Interviewer: What chemical problem does this site on the RutC family protein BU371 pose?

Designer: Its helices and loops mix exposed hydrophobic side chains with acidic and basic ones. A binder has to cover the greasy parts while leaving each nearby charge with water or a partner.

Interviewer: The target sequence is: MNHIIETKDAPKPIGPYSQALKIDNFIILSGQIPIDVISNQIPENIAEQTYLVLKNIKLILVHAKFQVHNIIKTTVFTTDLKKINIINEIYKKFFIDNKSNFPARSCVEVQKLPKNVKIEIEAMAFKK

The starting nanobody is: EVQLVESGGGLVQAGGSLRLSCVASGIDISNSFTAWYRQPPGNERDWVATIYEDLKVYADSVKGRFTVSRDNAKNTLYLQMNSLEPEDTATYYCWDLDNKIWGQGTLVTVSS

Backbone model:
Amino acid sequence: MNHIIETKDAPKPIGPYSQALKIDNFIILSGQIPIDVISNQIPENIAEQTYLVLKNIKLILVHAKFQVHNIIKTTVFTTDLKKINIINEIYKKFFIDNKSNFPARSCVEVQKLPKNVKIEIEAMAFKK
Amino acid sequence: EVQLVESGGGLVQAGGSLRLSCVASGIDISNSFTAWYRQPPGNERDWVATIYEDLKVYADSVKGRFTVSRDNAKNTLYLQMNSLEPEDTATYYCWDLDNKIWGQGTLVTVSS
């Protein structure tokens, strides 16, 4: 049975998708973009964007009764792969601060992302 | 009232140094994602450096010349600027991403 997961603490869907879907002990999140839900603003640089994307992912997971250490896979979409070292520093700190091993990861450069953001991250999590 | 106030700007010769301060009041910046930005005359605002707890990240244009730091007891963010170049001329702002507040800026002018 699929459960639609939605929290107003993270960006609401603006198209035909769910914020996340949960089935049993498994959750899949739609790709998160770095929009602040209170101000509706997108940070200017990729470091701030990476931080906010990961914060949005955590908010959705916690709402669904998962934790960051339950993340088993991420996919990082960026418009500027030359900035991967900056992305990695913030990404690494996020998992370490949440007492998590690093999940499996794909990272790709794309020409364009929604709202002209520089980074989007999707995540999958599992808990026993 | 939440406020960020920058200081330490001024006129400096190329090759010189300046230290900027950003004092926070009404918020505690020790756990915030904070940054320095600059806006050159007639141009868009550019990111300079970020500090978040022990993480420090720099724009390529300032790496090796600028150092960001924080004094948690004084609730103050610093930017040490060395080997200044005319291209570093800008109004410098501090920014707190978590509290979504900008300082008013301090002008740095680097003369040749």

How are edits judged?

Designer: Every structure is modelled and every effect comes from comparing predicted interfaces, so nothing is measured. Numbering runs sequentially along each chain, without an antibody scheme.

Interviewer: We begin with Y52F, in the binder's CDR2.

Designer: Y52 rests against target Y51 and K93. Predicted affinity decreases, and the variant has no reliable pose. The lost hydroxyl may matter, though the starting contacts don't show why.

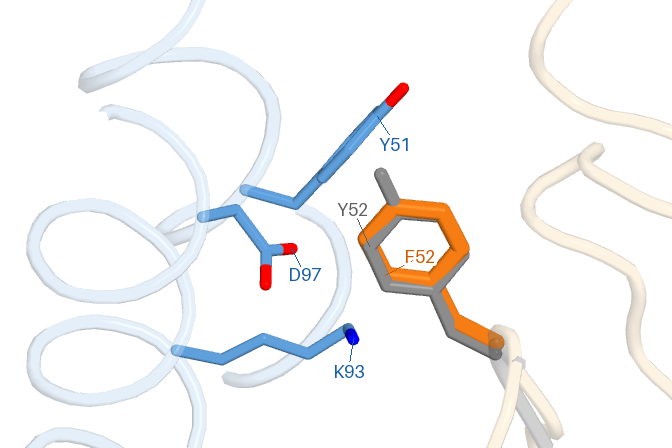
Y52F beside target Y51, K93 and D97, with the old side chain gray, the new one orange and the target blue. Each close-up shows one of several predicted models, with close polar atoms joined by dashes; only those that persist from model to model count as bonds in the text.

Interviewer: What about V57L, also in CDR2?

Designer: V57 touches target I86. The predicted effect is strongly positive, making this the current lead. L57 meets target E89 and I90 instead, so its extra carbon probably lets it reach further along that helix.

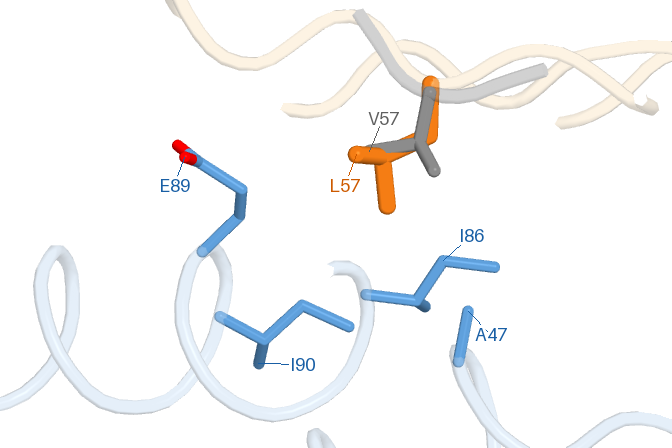
V57L near target A47, I86, E89 and I90.

Interviewer: On that background, what does L55K do?

Designer: L55, in CDR2, lies across target E89, I90 and K93. The variant ranks far lower and cannot be placed with confidence. Lysine could pair with E89, but a charge beside hydrophobic I90 and positive K93 likely costs more.

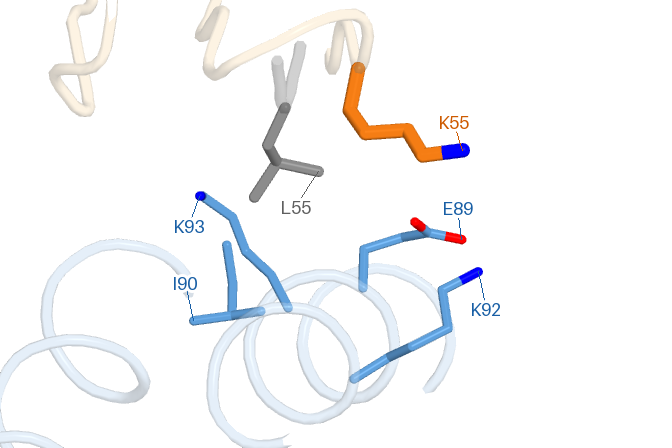
L55K near target E89, I90, K92 and K93.

Interviewer: And F33K/L55G?

Designer: F33, in CDR1, covers target A47, E48 and Y51, while L55 covers target E89, I90 and K93. Predicted affinity decreases sharply, with no dependable pose. Losing two hydrophobic side chains is a plausible cause, but their shares cannot be separated.

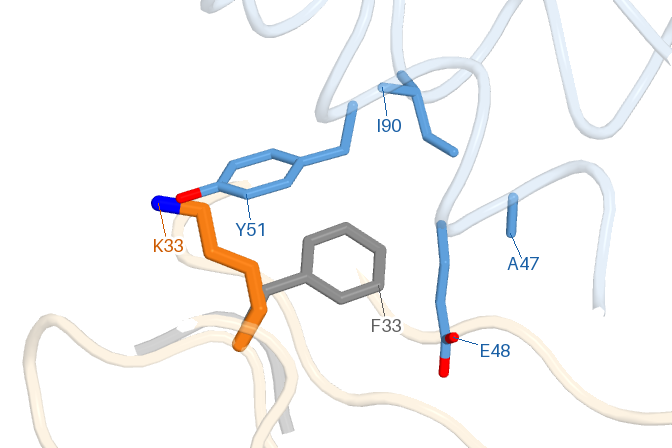
F33K near target A47, E48, Y51 and I90, with the variant laid onto the earlier pose.

Interviewer: How does L57I/L97I fare?

Designer: L57 contacts target E89 and I90, and L97, in CDR3, contacts target P43, E48 and Y51. The pair comes out far behind in the prediction. I97 keeps the same partners, while I57 trades E89 for target I86. The binder's framework W47 loses I86, and its L55 loses target K93. Branching nearer the backbone may disturb neighbouring packing, though either edit could be responsible.

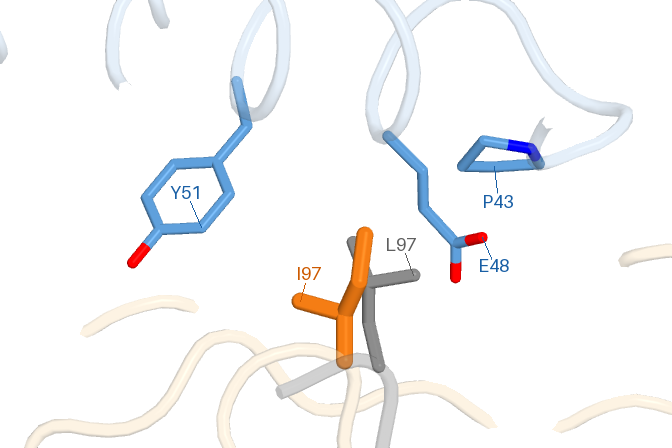
L97I beside target P43, E48 and Y51.

Interviewer: What happens with L55F?

Designer: This replaces the leucine against target E89, I90 and K93, and the predicted effect is strongly negative. The binder adopts a different pose, with F55 on target A47, E48 and Y51. Perhaps the ring cannot fit where leucine sits.

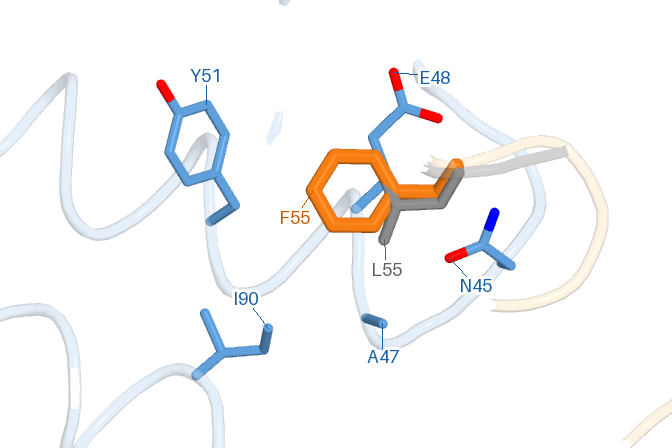
L55F near target A47, E48 and Y51, with the old binder laid onto the new pose.

Interviewer: And the combination D54E/L55F?

Designer: D54, in CDR2, forms a salt bridge with target K93, which L55 also touches. This design ranks far lower, and its placement is uncertain. L55F alone does similar harm, so we learn little about D54E.

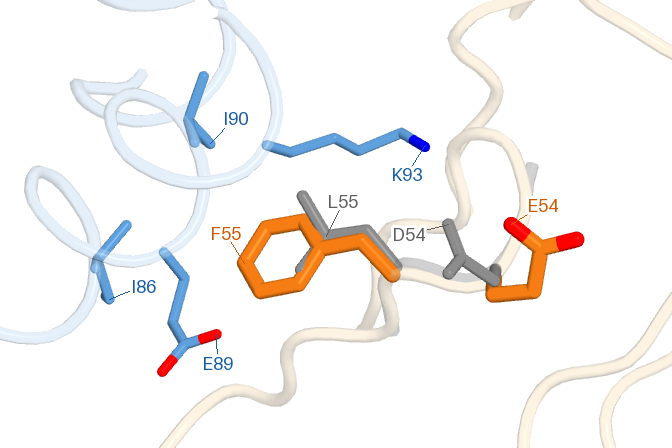
D54E/L55F near target I86, E89, I90 and K93, with the variant laid onto the earlier pose.

Interviewer: What does L55I give?

Designer: Again the starting contacts are target E89, I90 and K93. Predicted affinity decreases greatly. I55 retains only E89, while binder W47 loses target I86 and binder L57 loses target I90. Since isoleucine is similarly hydrophobic, leucine's shape seems to matter.

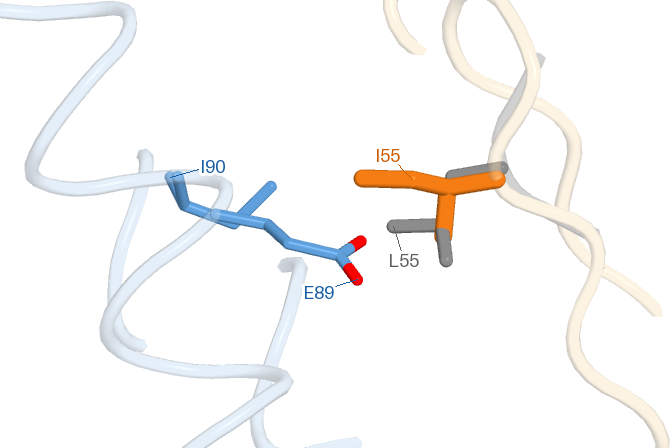
L55I beside target E89 and I90, with the old binder laid onto the new pose.

Interviewer: Over in CDR3, what about L97W/K100Y?

Designer: L97 sits against target P43, E48 and Y51, and K100 makes a salt bridge with target D36. The variant comes out far behind in the prediction, without a trustworthy pose. Tryptophan may crowd the site, and tyrosine gives up the charge pair. Either could contribute.

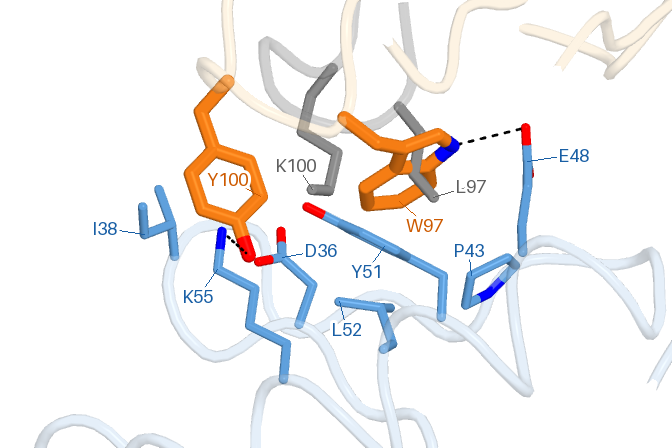
L97W/K100Y near target D36, I38, P43, E48 and Y51.

Interviewer: And L97R/K100N?

Designer: The same leucine packing and bridge to target D36 are involved. The predicted effect is strongly negative, and no clear pose emerges. Putting charge into a hydrophobic contact while removing it opposite an acid probably suits neither spot, but neither edit is isolated.

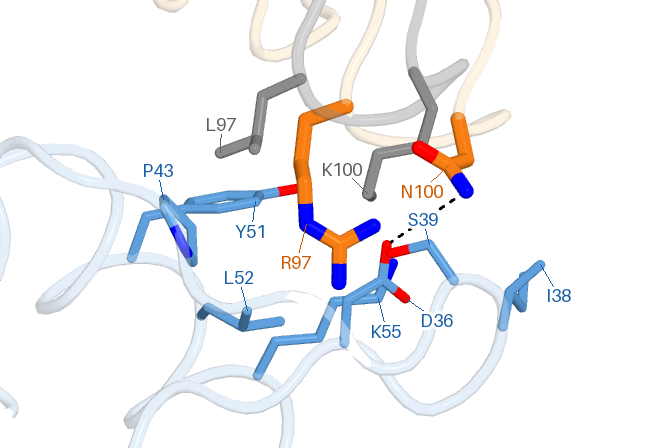
L97R/K100N near target D36, P43, Y51 and K55.

Interviewer: The next round is F33L/L57F.

Designer: F33 meets target A47, E48 and Y51, and L57 meets target E89 and I90. The design ranks lower. L33 lets go of A47, while F57 lies on target A47, I86 and I90. A hydrogen bond to target E48 passes from binder W95 to T50, binder W47 and L97 lose target I86 and P43 respectively, and binder K100 approaches the like charge of target K55. Redistributing bulk appears to unsettle the wider interface.

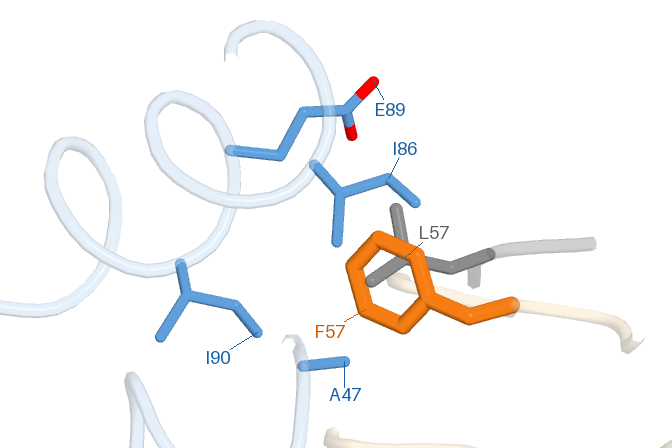
L57F near target A47, I86, E89 and I90.

Interviewer: What does F33Y do by itself?

Designer: It adds a hydroxyl to the ring covering target A47, E48 and Y51. Predicted affinity decreases steeply. Y33 keeps E48 and Y51 but loses A47, and binder L97 loses target P43. There may be little room for a polar tip. The current lead still carries only V57L.

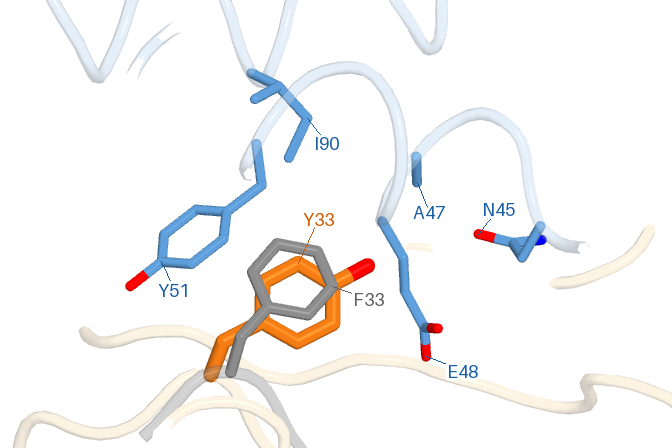
F33Y near target N45, A47, E48, Y51 and I90.

Interviewer: How about K100R?

Designer: K100 touches target D36 and pairs with its charge. The edit comes out ahead in the prediction and joins the current lead. R100 preserves the bridge and also reaches target I38, probably because its broad guanidinium group offers more packing surface.

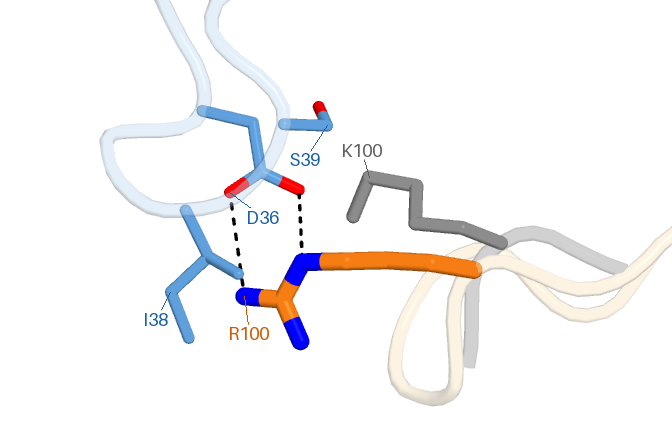
K100R beside target D36, I38 and S39.

Interviewer: What follows from Y52W/D54E?

Designer: Y52 leans on target Y51 and K93, and D54 bridges to K93. Predicted affinity increases, so both edits are carried forward. W52 keeps the same partners. E54 keeps the bridge and adds packing against K93, despite nearing the negative target D97. A larger ring and a longer acid may enclose K93 better, but neither can take the credit alone.

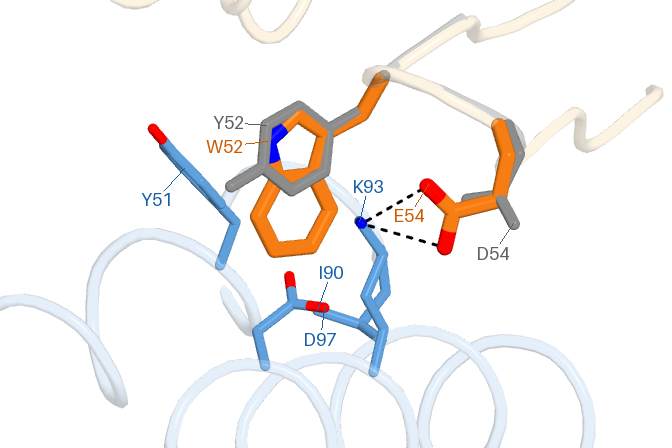
Y52W/D54E near target Y51, I90, K93 and D97.

Interviewer: And F33L/E54Y?

Designer: In the current lead, F33 touches target A47, E48, Y51 and I90, and E54 pairs with target K93. The variant ranks far lower. L33 holds only Y51, and Y54 finds no consistent partner. A new salt bridge between binder R45 and target E44 apparently cannot offset those losses.

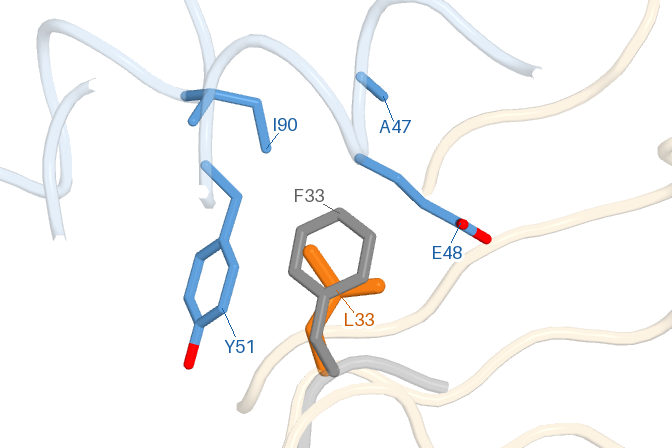
F33L near target A47, E48, Y51 and I90.

Interviewer: What about W95Y, in CDR3?

Designer: W95 donates a hydrogen bond to target E48. Predicted affinity is essentially unchanged, and the current lead keeps tryptophan. Y95 rests against E48 without that bond, so packing may compensate.

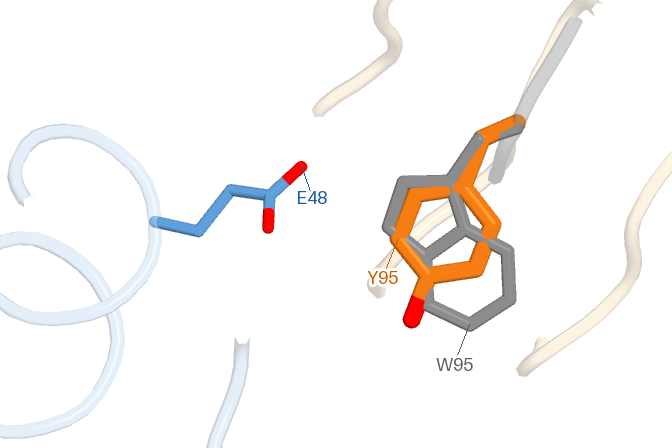
W95Y beside target E48.

Interviewer: How does R100S compare?

Designer: R100 bridges to target D36 and touches target I38. The predicted effect is negative. S100 hydrogen bonds to D36, but a short neutral side chain seems a poor substitute for both charge and reach.

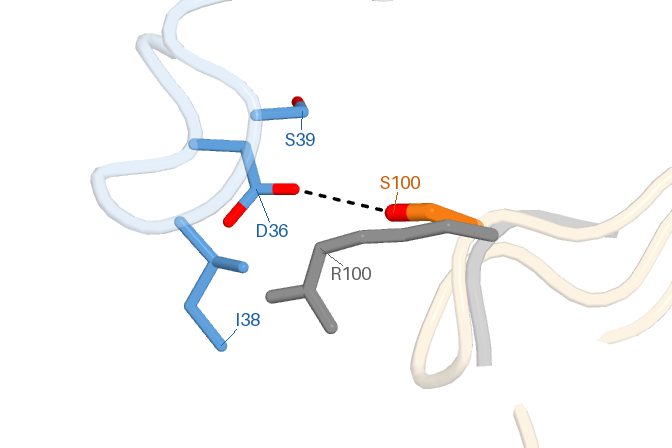
R100S beside target D36, I38 and S39.

Interviewer: And D98N/R100S?

Designer: D98, in CDR3, contacts and hydrogen bonds to target Y51 and bridges to target K55, while R100 engages target D36 and I38. The pair comes out behind in the prediction. N98 keeps its Y51 interactions, S100 hydrogen bonds to D36, and binder L97 gains target L52, but both salt bridges vanish. R100S already ranks lower alone, so any cost of D98N is unclear.

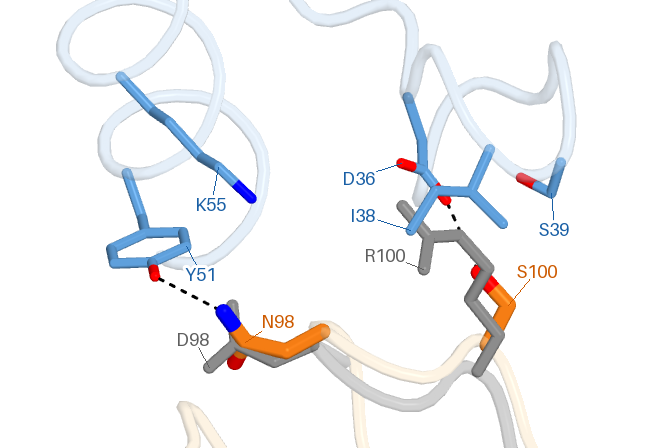
D98N/R100S near target D36, I38, Y51 and K55.

Interviewer: Which design ranks highest overall?

Designer: The one carrying Y52W/D54E/V57L/K100R, which ranks far above the start and has a confidently predicted interface: EVQLVESGGGLVQAGGSLRLSCVASGIDISNSFTAWYRQPPGNERDWVATIWEELKLYADSVKGRFTVSRDNAKNTLYLQMNSLEPEDTATYYCWDLDNRIWGQGTLVTVSS

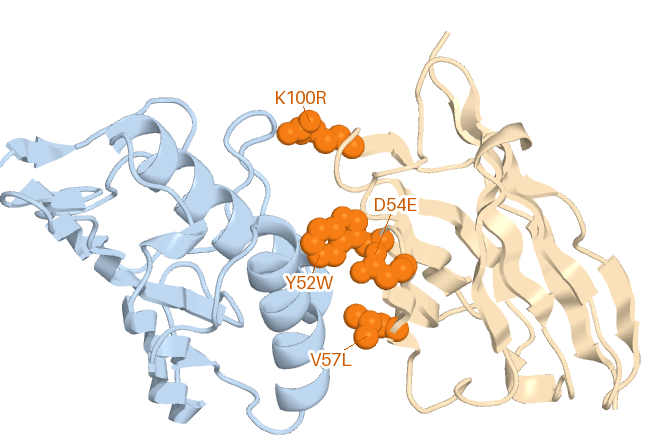
The final complex, with the target pale blue, the binder pale orange and side chains that differ from the start as orange spheres.

Interviewer: So what does this target want from a binder?

Designer: The predictions favor a closely fitted hydrophobic centre. Binder F33 covers target A47, E48, Y51 and I90, leucines 55 and 57 lie on target E89 and I90, and L97 sits by target P43 and Y51, although 97 is only varied in pairs. The binder's framework Y37 and W47 add contacts but are never edited.

Around that centre, they favor long, complementary side chains: arginine at 100 for target D36 and I38, and W52 together with E54 around target K93. Binder E53 and D98 supply further modelled bridges to target K93 and K55, and position 95 accepts tryptophan or tyrosine.

They argue against lysine, phenylalanine or isoleucine at binder position 55, tyrosine at 33, phenylalanine at 52 and serine at 100. Every variant replacing F33, L55 or L97 ranks lower, which suggests that shape matters here as well as hydrophobicity.